Q: The target is an AsnC family transcriptional regulator from Loktanella, with this sequence: MLDSQDRAILRRMQADPALTAGELAELTGLSAAQVARRLDRMQRDGMIRGQSAVIDWAALGYPLRVSLRVTLDKTVPGAFDAFVVAARDVAEVLEIQTFLGRVDVRLSLVARDLAHYQAVYRDRILALPHIADIEALMDVASVKSETGLPL

The binder is a 72-residue minibinder that starts as: GAAALARWLQGELEGIAEEIRQETDPDKRRLLIILFRHTLENHIIEGREAGSPEAARLAPEFARMYREFAAQ

Modelled complex:
Amino acid sequence: MLDSQDRAILRRMQADPALTAGELAELTGLSAAQVARRLDRMQRDGMIRGQSAVIDWAALGYPLRVSLRVTLDKTVPGAFDAFVVAARDVAEVLEIQTFLGRVDVRLSLVARDLAHYQAVYRDRILALPHIADIEALMDVASVKSETGLPL
Amino acid sequence: GAAALARWLQGELEGIAEEIRQETDPDKRRLLIILFRHTLENHIIEGREAGSPEAARLAPEFARMYREFAAQ
């Protein structure tokens, strides 16, 4: 269970992951030892699952982002599991989400350009099992992209 | 550029249309029709981005083809 001091630490870490335990202590009003113990506990308990770099994918040659909204043939037993297992193997698919609704699965793709995307769509996406329909939404702009909770 | 991409997508649409006409497996034909629609959406986007009069003229023709394929 996270208490108010744990939440204060996490709020600061989300804003600046480079903060040291000493800097966190100053910002939260805790001692460095208290911050260290709380961080150790939160990591051990799985509340802090890790850190990752935020990389500019466009600068690295992957400027194209597409969201695919997939409807599966639910008359086939196990269609969800079969689709998800296969979709995990498509390297250009960076996120897979499942839903309760008209859309069953959302895939987030990255690609180098339209020709690369078209080839992945034709050769990899449409080869996935049990597709009833797909709607493609091309990313026009990223207006807000927050990675942290409003703690 | 967008003009080059729109022309490339035009060639893709023509190829996929021929594949649809030749395909006898209903399941494969359905996936080709989905591919045709997808490719047409991108052709419209790139043609508008390029300001291409050729793409603007051809888009309604491809849309008619899609509706015919989907009705069968």
């Amino acid at each position: 269970m996270l208490d108010s001091q744990d939440r204060a630490i996490l709020r600061r870490m989300q804003a600046d992951p480079a903060l040291t335990a000493g800097e966190l202590a100053e910002l939260t009003g805790l001692s460095a030892a208290q911050v260290a113990r709380r961080l150790d506990r939160m990591q051990r308990d799985g509340m802090i699952r890790g850190q990752s770099a935020v990389i500019d994918w466009a600068a690295l040659g992957y400027p194209l982002r597409v969201s695919l909204r997939v409807t599966l043939d639910k008359t086939v037993p196990g269609a969800f599991d079969a689709f998800v297992v296969a979709a995990r193997d498509v390297a250009e698919v960076l996120e897979i989400q499942t839903f309760l609704g008209r859309v069953d699965v959302r895939l987030s793709l990255v690609a180098r350009d339209l020709a690369h995307y078209q080839a992945v769509y034709r050769d990899r996406i449409l080869a996935l099992p049990h597709i009833a329909d797909i709607e493609a939404l091309m990313d026009v702009a990223s207006v807000k992209s927050e990675t942290g909770l409003p703690l | 550029g967008a003009a080059a991409l729109a022309r490339w997508l035009q060639g893709e649409l023509e190829g996929i249309a021929e594949e649809i006409r030749q395909e006898t497996d209903p399941d494969k034909r359905r996936l080709l029709i989905i591919l045709f629609r997808h490719t047409l959406e991108n052709h419209i986007i790139e043609g508008r981005e390029a300001g291409s009069p050729e793409a603007a003229r051809l888009a309604p023709e491809f849309a008619r083809m899609y509706r015919e394929f989907a009705a069968q």

Which part of the target is the site?

A: A helical stretch bearing L114, A115, Y117, Q118, Y121, R122 and L126, together with loop residue I131 and strand residues A132, D133, I134, A136 and M138. Every structure and binding effect described here is computed, not measured.

Q: The first mutant changes N to D at position 42, in the binder's second helix. What happens?

A: The starting design has no reliable placement on the target, so N42 has no contacts to describe. The edit is predicted to be deleterious. The mutant's placement is also uncertain, leaving the loss unexplained. The start remains the parent sequence, meaning the best design so far, on which each edit is made.

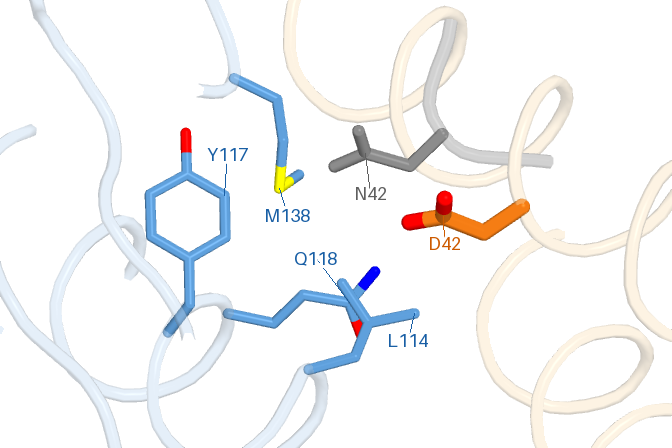
N to D at binder position 42 near target L114, Y117, Q118 and M138, with the old side chain gray, the new one orange and target residues blue. Each close-up shows one of several predicted models, with close polar atoms joined by dashes; the text goes by what most predictions agree on, which may be fewer bonds.

Q: What about E to K at position 12, in the first helix?

A: E12 has no dependable contacts in this parent. Reversing its charge is predicted to be neutral. The pose stays unresolved, and the edit is dropped.

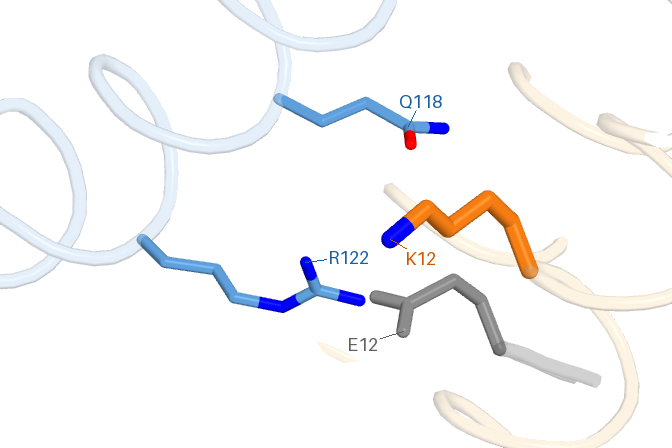
E to K at binder position 12, with target Q118 and R122.

Q: And E to N at position 12?

A: From the same uncertain starting point, this mutant ranks lower. No trustworthy pose emerges to say why, and E12 stays.

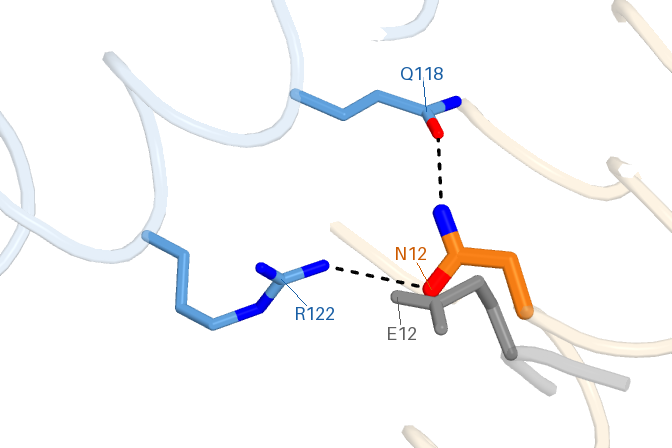
E to N at binder position 12, with target Q118 and R122.

Q: How does G to E at position 15, also in the first helix, fare?

A: G15 cannot be assigned any contacts. The edit brings a predicted gain and enters the parent sequence. The binder now has a credible pose, although E15 makes no consistent contact with the target. Glutamate favors helices more than glycine does, so it may help by steadying the binder's fold.

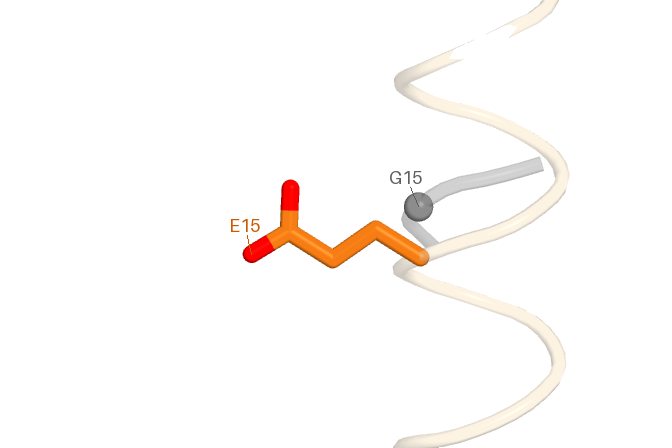
G to E at binder position 15, with no target residue near enough to draw.

Q: On that parent, what does E to I at position 12 do?

A: Here E12 forms a salt bridge with target R122. Predicted binding is much weaker with isoleucine, and the pose becomes unreliable. Losing the charge pair is a plausible cause in this parent, so E12 stays.

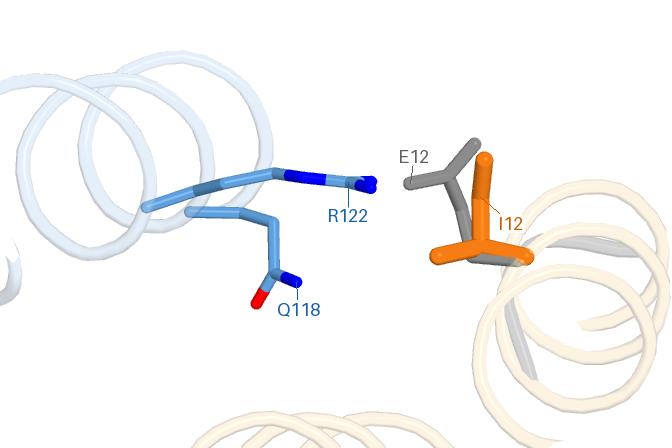
E to I at binder position 12, overlaid on the parent's pose, with target Q118 and R122.

Q: And E to R at position 12?

A: This replaces the same partner of target R122 and is predicted to be deleterious. The mutant has no settled placement and is discarded. The arginines may repel, but uncharged isoleucine fares worse, so repulsion cannot be the whole explanation.

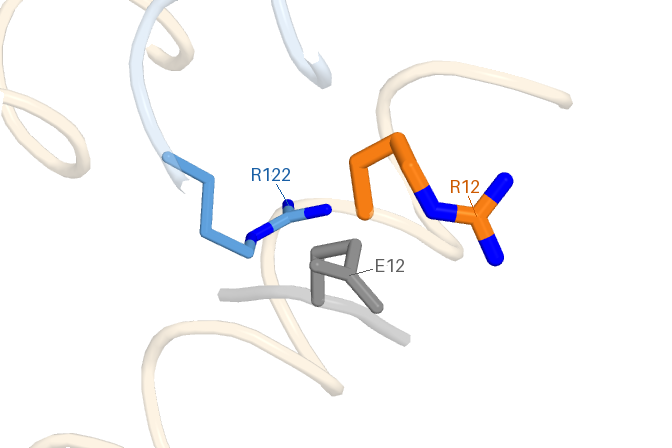
E to R at binder position 12, with target R122.

Q: What follows from T to I at position 39, in the second helix?

A: T39 hydrogen-bonds to target Q118. The edit causes a large predicted loss and leaves the pose in doubt. Isoleucine keeps threonine's branched shape but is larger and lacks the hydroxyl, suggesting that Q118 suits a small polar partner. T39 is retained.

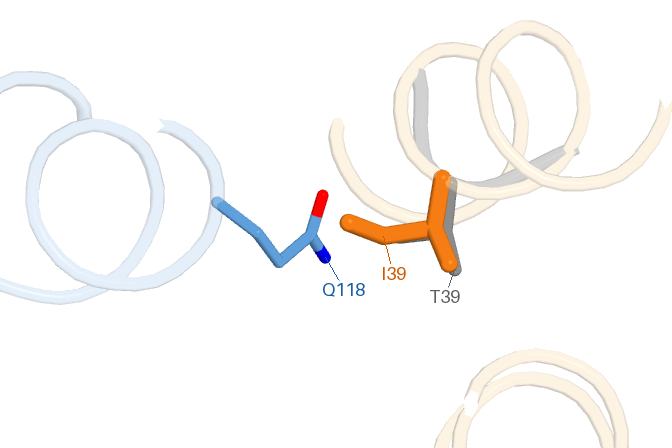
T to I at binder position 39, overlaid on the parent's pose, with target Q118.

Q: Back in the first helix, what about E to N at position 19?

A: E19 also makes a salt bridge with target R122. The mutant ranks lower and is set aside. N19 has no lasting target contact, probably because it is shorter and uncharged. Binder H38 gains a hydrogen bond to target Q118, which apparently does not compensate.

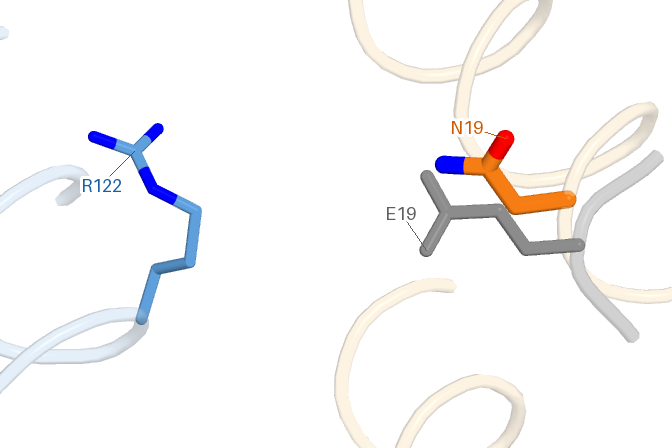
E to N at binder position 19, with target R122.

Q: How about I to V at position 45, in the second helix?

A: I45 only grazes target M138. With valine, the modelled interface deteriorates and the placement becomes uncertain. So faint a contact hardly explains the loss, but the parent keeps I45.

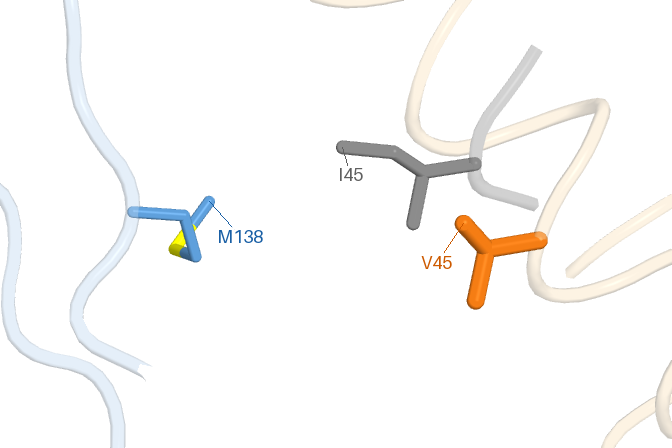
I to V at binder position 45, with target M138.

Q: In the same helix, what does L to N at position 31 do?

A: L31 rests against target I131. The edit is predicted to be strongly deleterious, and no convincing pose remains. A polar amide is probably a poor substitute beside that hydrophobic residue, and it may also weaken the helix. Leucine stays.

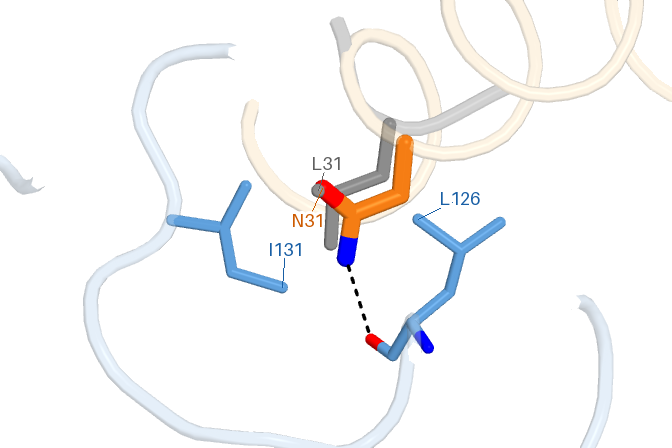
L to N at binder position 31, with target L126 and I131.

Q: And next door, R to K at position 30?

A: R30 hydrogen-bonds to the target backbone at I131 and A132. Predicted binding is essentially unchanged. K30 still reaches the A132 backbone, so a long, positive hydrogen-bond donor may be enough. With nothing gained, the parent keeps R30.

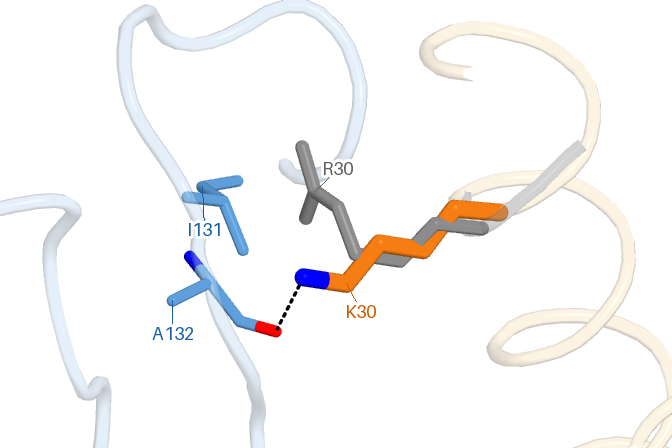
R to K at binder position 30, with target I131 and A132.

Q: What happens with L to M at position 35, midway along the second helix?

A: L35 nestles against target Y121, R122 and L126. Methionine gives a predicted loss and is not kept. The mutant cannot be placed reliably; perhaps this patch fits leucine's compact branching better than a longer, flexible chain.

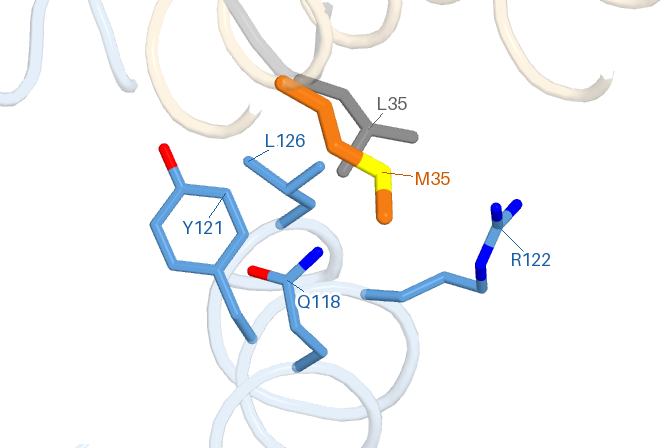
L to M at binder position 35, with target Q118, Y121, R122 and L126.

Q: And L to Y at position 9, in the first helix?

A: L9 lightly brushes target L114 and Q118. The mutant ranks far lower and has no dependable pose. The bulky ring may crowd the interface or the binder's own helices, though the contacts do not establish this. L9 remains.

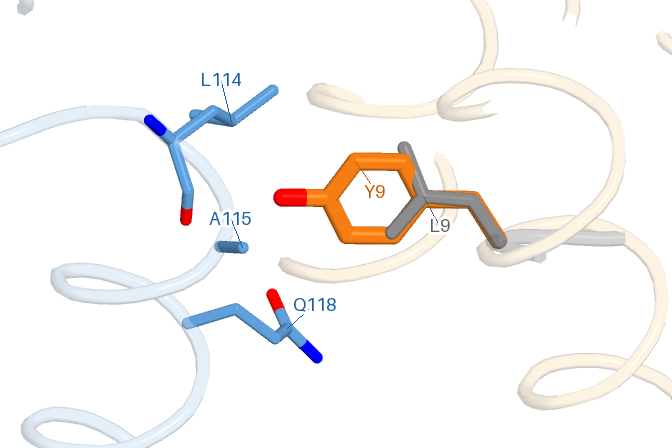
L to Y at binder position 9, overlaid on the parent's pose, with target L114, A115 and Q118.

Q: One helical turn earlier, what about L to N at position 5?

A: L5 lies against target L114. Predicted binding is much stronger, and this mutant becomes the parent sequence. N5 still meets L114, and binder W8 now packs there too. Meanwhile, binder E12 loses its salt bridge to target R122, and binder L31 its packing against target I131. The interface seems to shift, perhaps letting the tryptophan settle in, but the contacts do not show why asparagine favors this.

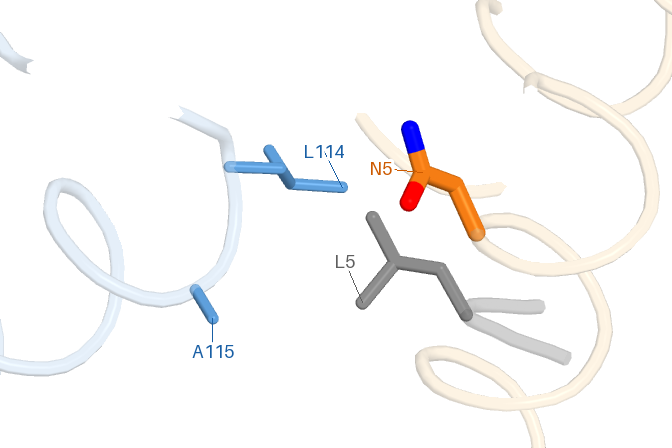
L to N at binder position 5, with target L114 and A115.

Q: On this new parent, how does L to W at position 35 fare?

A: L35 still sits against target Y121, R122 and L126. The edit is predicted to be deleterious and is dropped. W35 keeps those partners and adds target Q118, which also gains packing from binder L9 and a hydrogen bond from binder N42. More contacts need not mean a better fit: as with methionine, leucine's shape seems preferred.

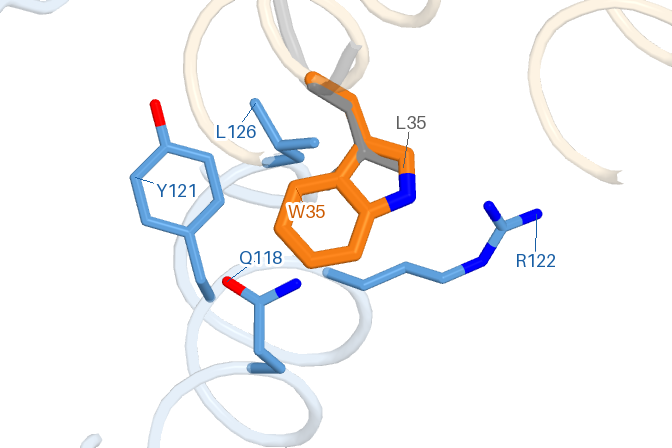
L to W at binder position 35, with target Q118, Y121, R122 and L126.

Q: What about L to Y at position 31?

A: In this parent, L31 just skims target L126. Tyrosine brings a large predicted loss. It reaches target L126, L128, H130 and I131, but only glancingly. Taken with the asparagine mutant, this suggests a preference for a medium-sized, nonpolar side chain, and L31 stays.

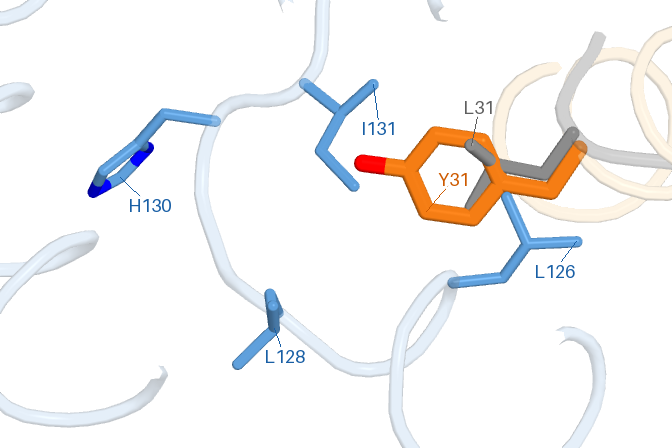
L to Y at binder position 31, with target L126, L128, H130 and I131.

Q: What does N to L at position 42 do?

A: N42 has only marginal contact with target L114, Y117 and M138. The modelled interface improves, and the edit joins the parent sequence. L42 packs properly against the same residues, likely because leucine suits their hydrophobic surface. That fits the earlier loss with charged aspartate, although that mutant has a different parent.

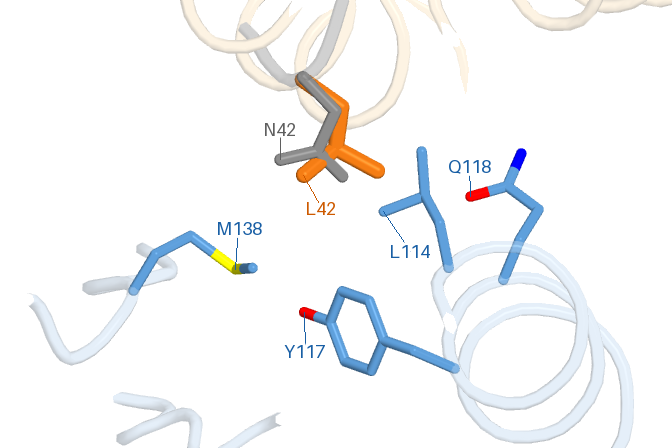
N to L at binder position 42, with target L114, Y117, Q118 and M138.

Q: And A to R at position 63, in the third helix?

A: A63 makes no persistent contact with the target. The edit is predicted to be neutral and is not carried forward. R63 finds no steady partner either, which probably explains the indifference.

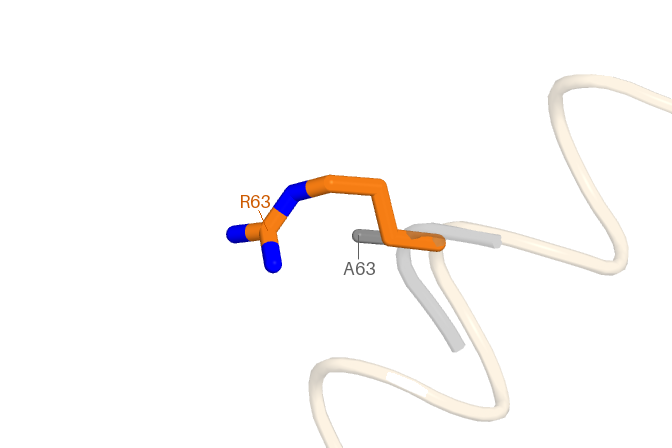
A to R at binder position 63, with no target residue near enough to draw.

Q: How about A to E at position 3, early in the first helix?

A: A3 has no regular partner on the target. The mutant ranks about level with the parent sequence, which stays as it is. E3 also appears to lie outside the interface.

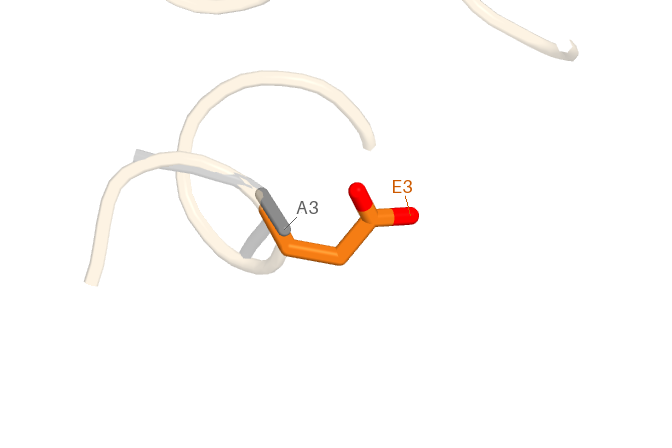
A to E at binder position 3, with no target residue near enough to draw.

Q: Which design is best overall?

A: The one combining G to E at position 15, L to N at position 5 and N to L at position 42. It ranks far higher than the start, and its interface is predicted with confidence.

Its sequence is: GAAANARWLQGELEEIAEEIRQETDPDKRRLLIILFRHTLELHIIEGREAGSPEAARLAPEFARMYREFAAQ

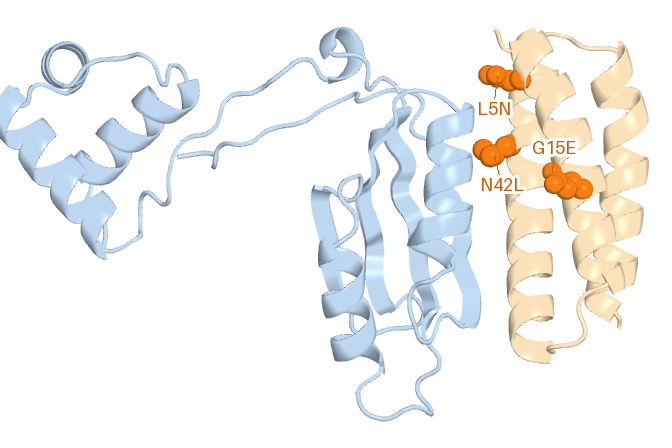
The final complex, with the target pale blue, the binder pale orange and the side chains that differ from the start as orange spheres.

Q: What does this target want from a binder?

A: The predictions favor leucines on the target's hydrophobic patches: binder L35 against target Y121, R122 and L126, and binder L42 against target L114, Y117 and M138. Binder N5, W8, L9 and E46 also gather around target L114, with asparagine much preferred to leucine at position 5.

Around this packing, they favor specific polar partners: an acid at binder position 19 for target R122, threonine at 39 for target Q118, and arginine or lysine at 30 for the target's A132 backbone. In the final model, binder H38 hydrogen-bonds to target Y117 and Q118, while binder R37 pairs with target D133 and the I134 backbone, though no mutant tests either. Glutamate is preferred to glycine at 15, possibly for helix stability.

In the parents where they appear, the predictions disfavor methionine or tryptophan at binder position 35, asparagine or tyrosine at 31, tyrosine at 9, aspartate at 42, valine at 45, isoleucine at 39 and asparagine at 19. They also disfavor replacing E12 while it pairs with target R122, although the final model lacks that salt bridge.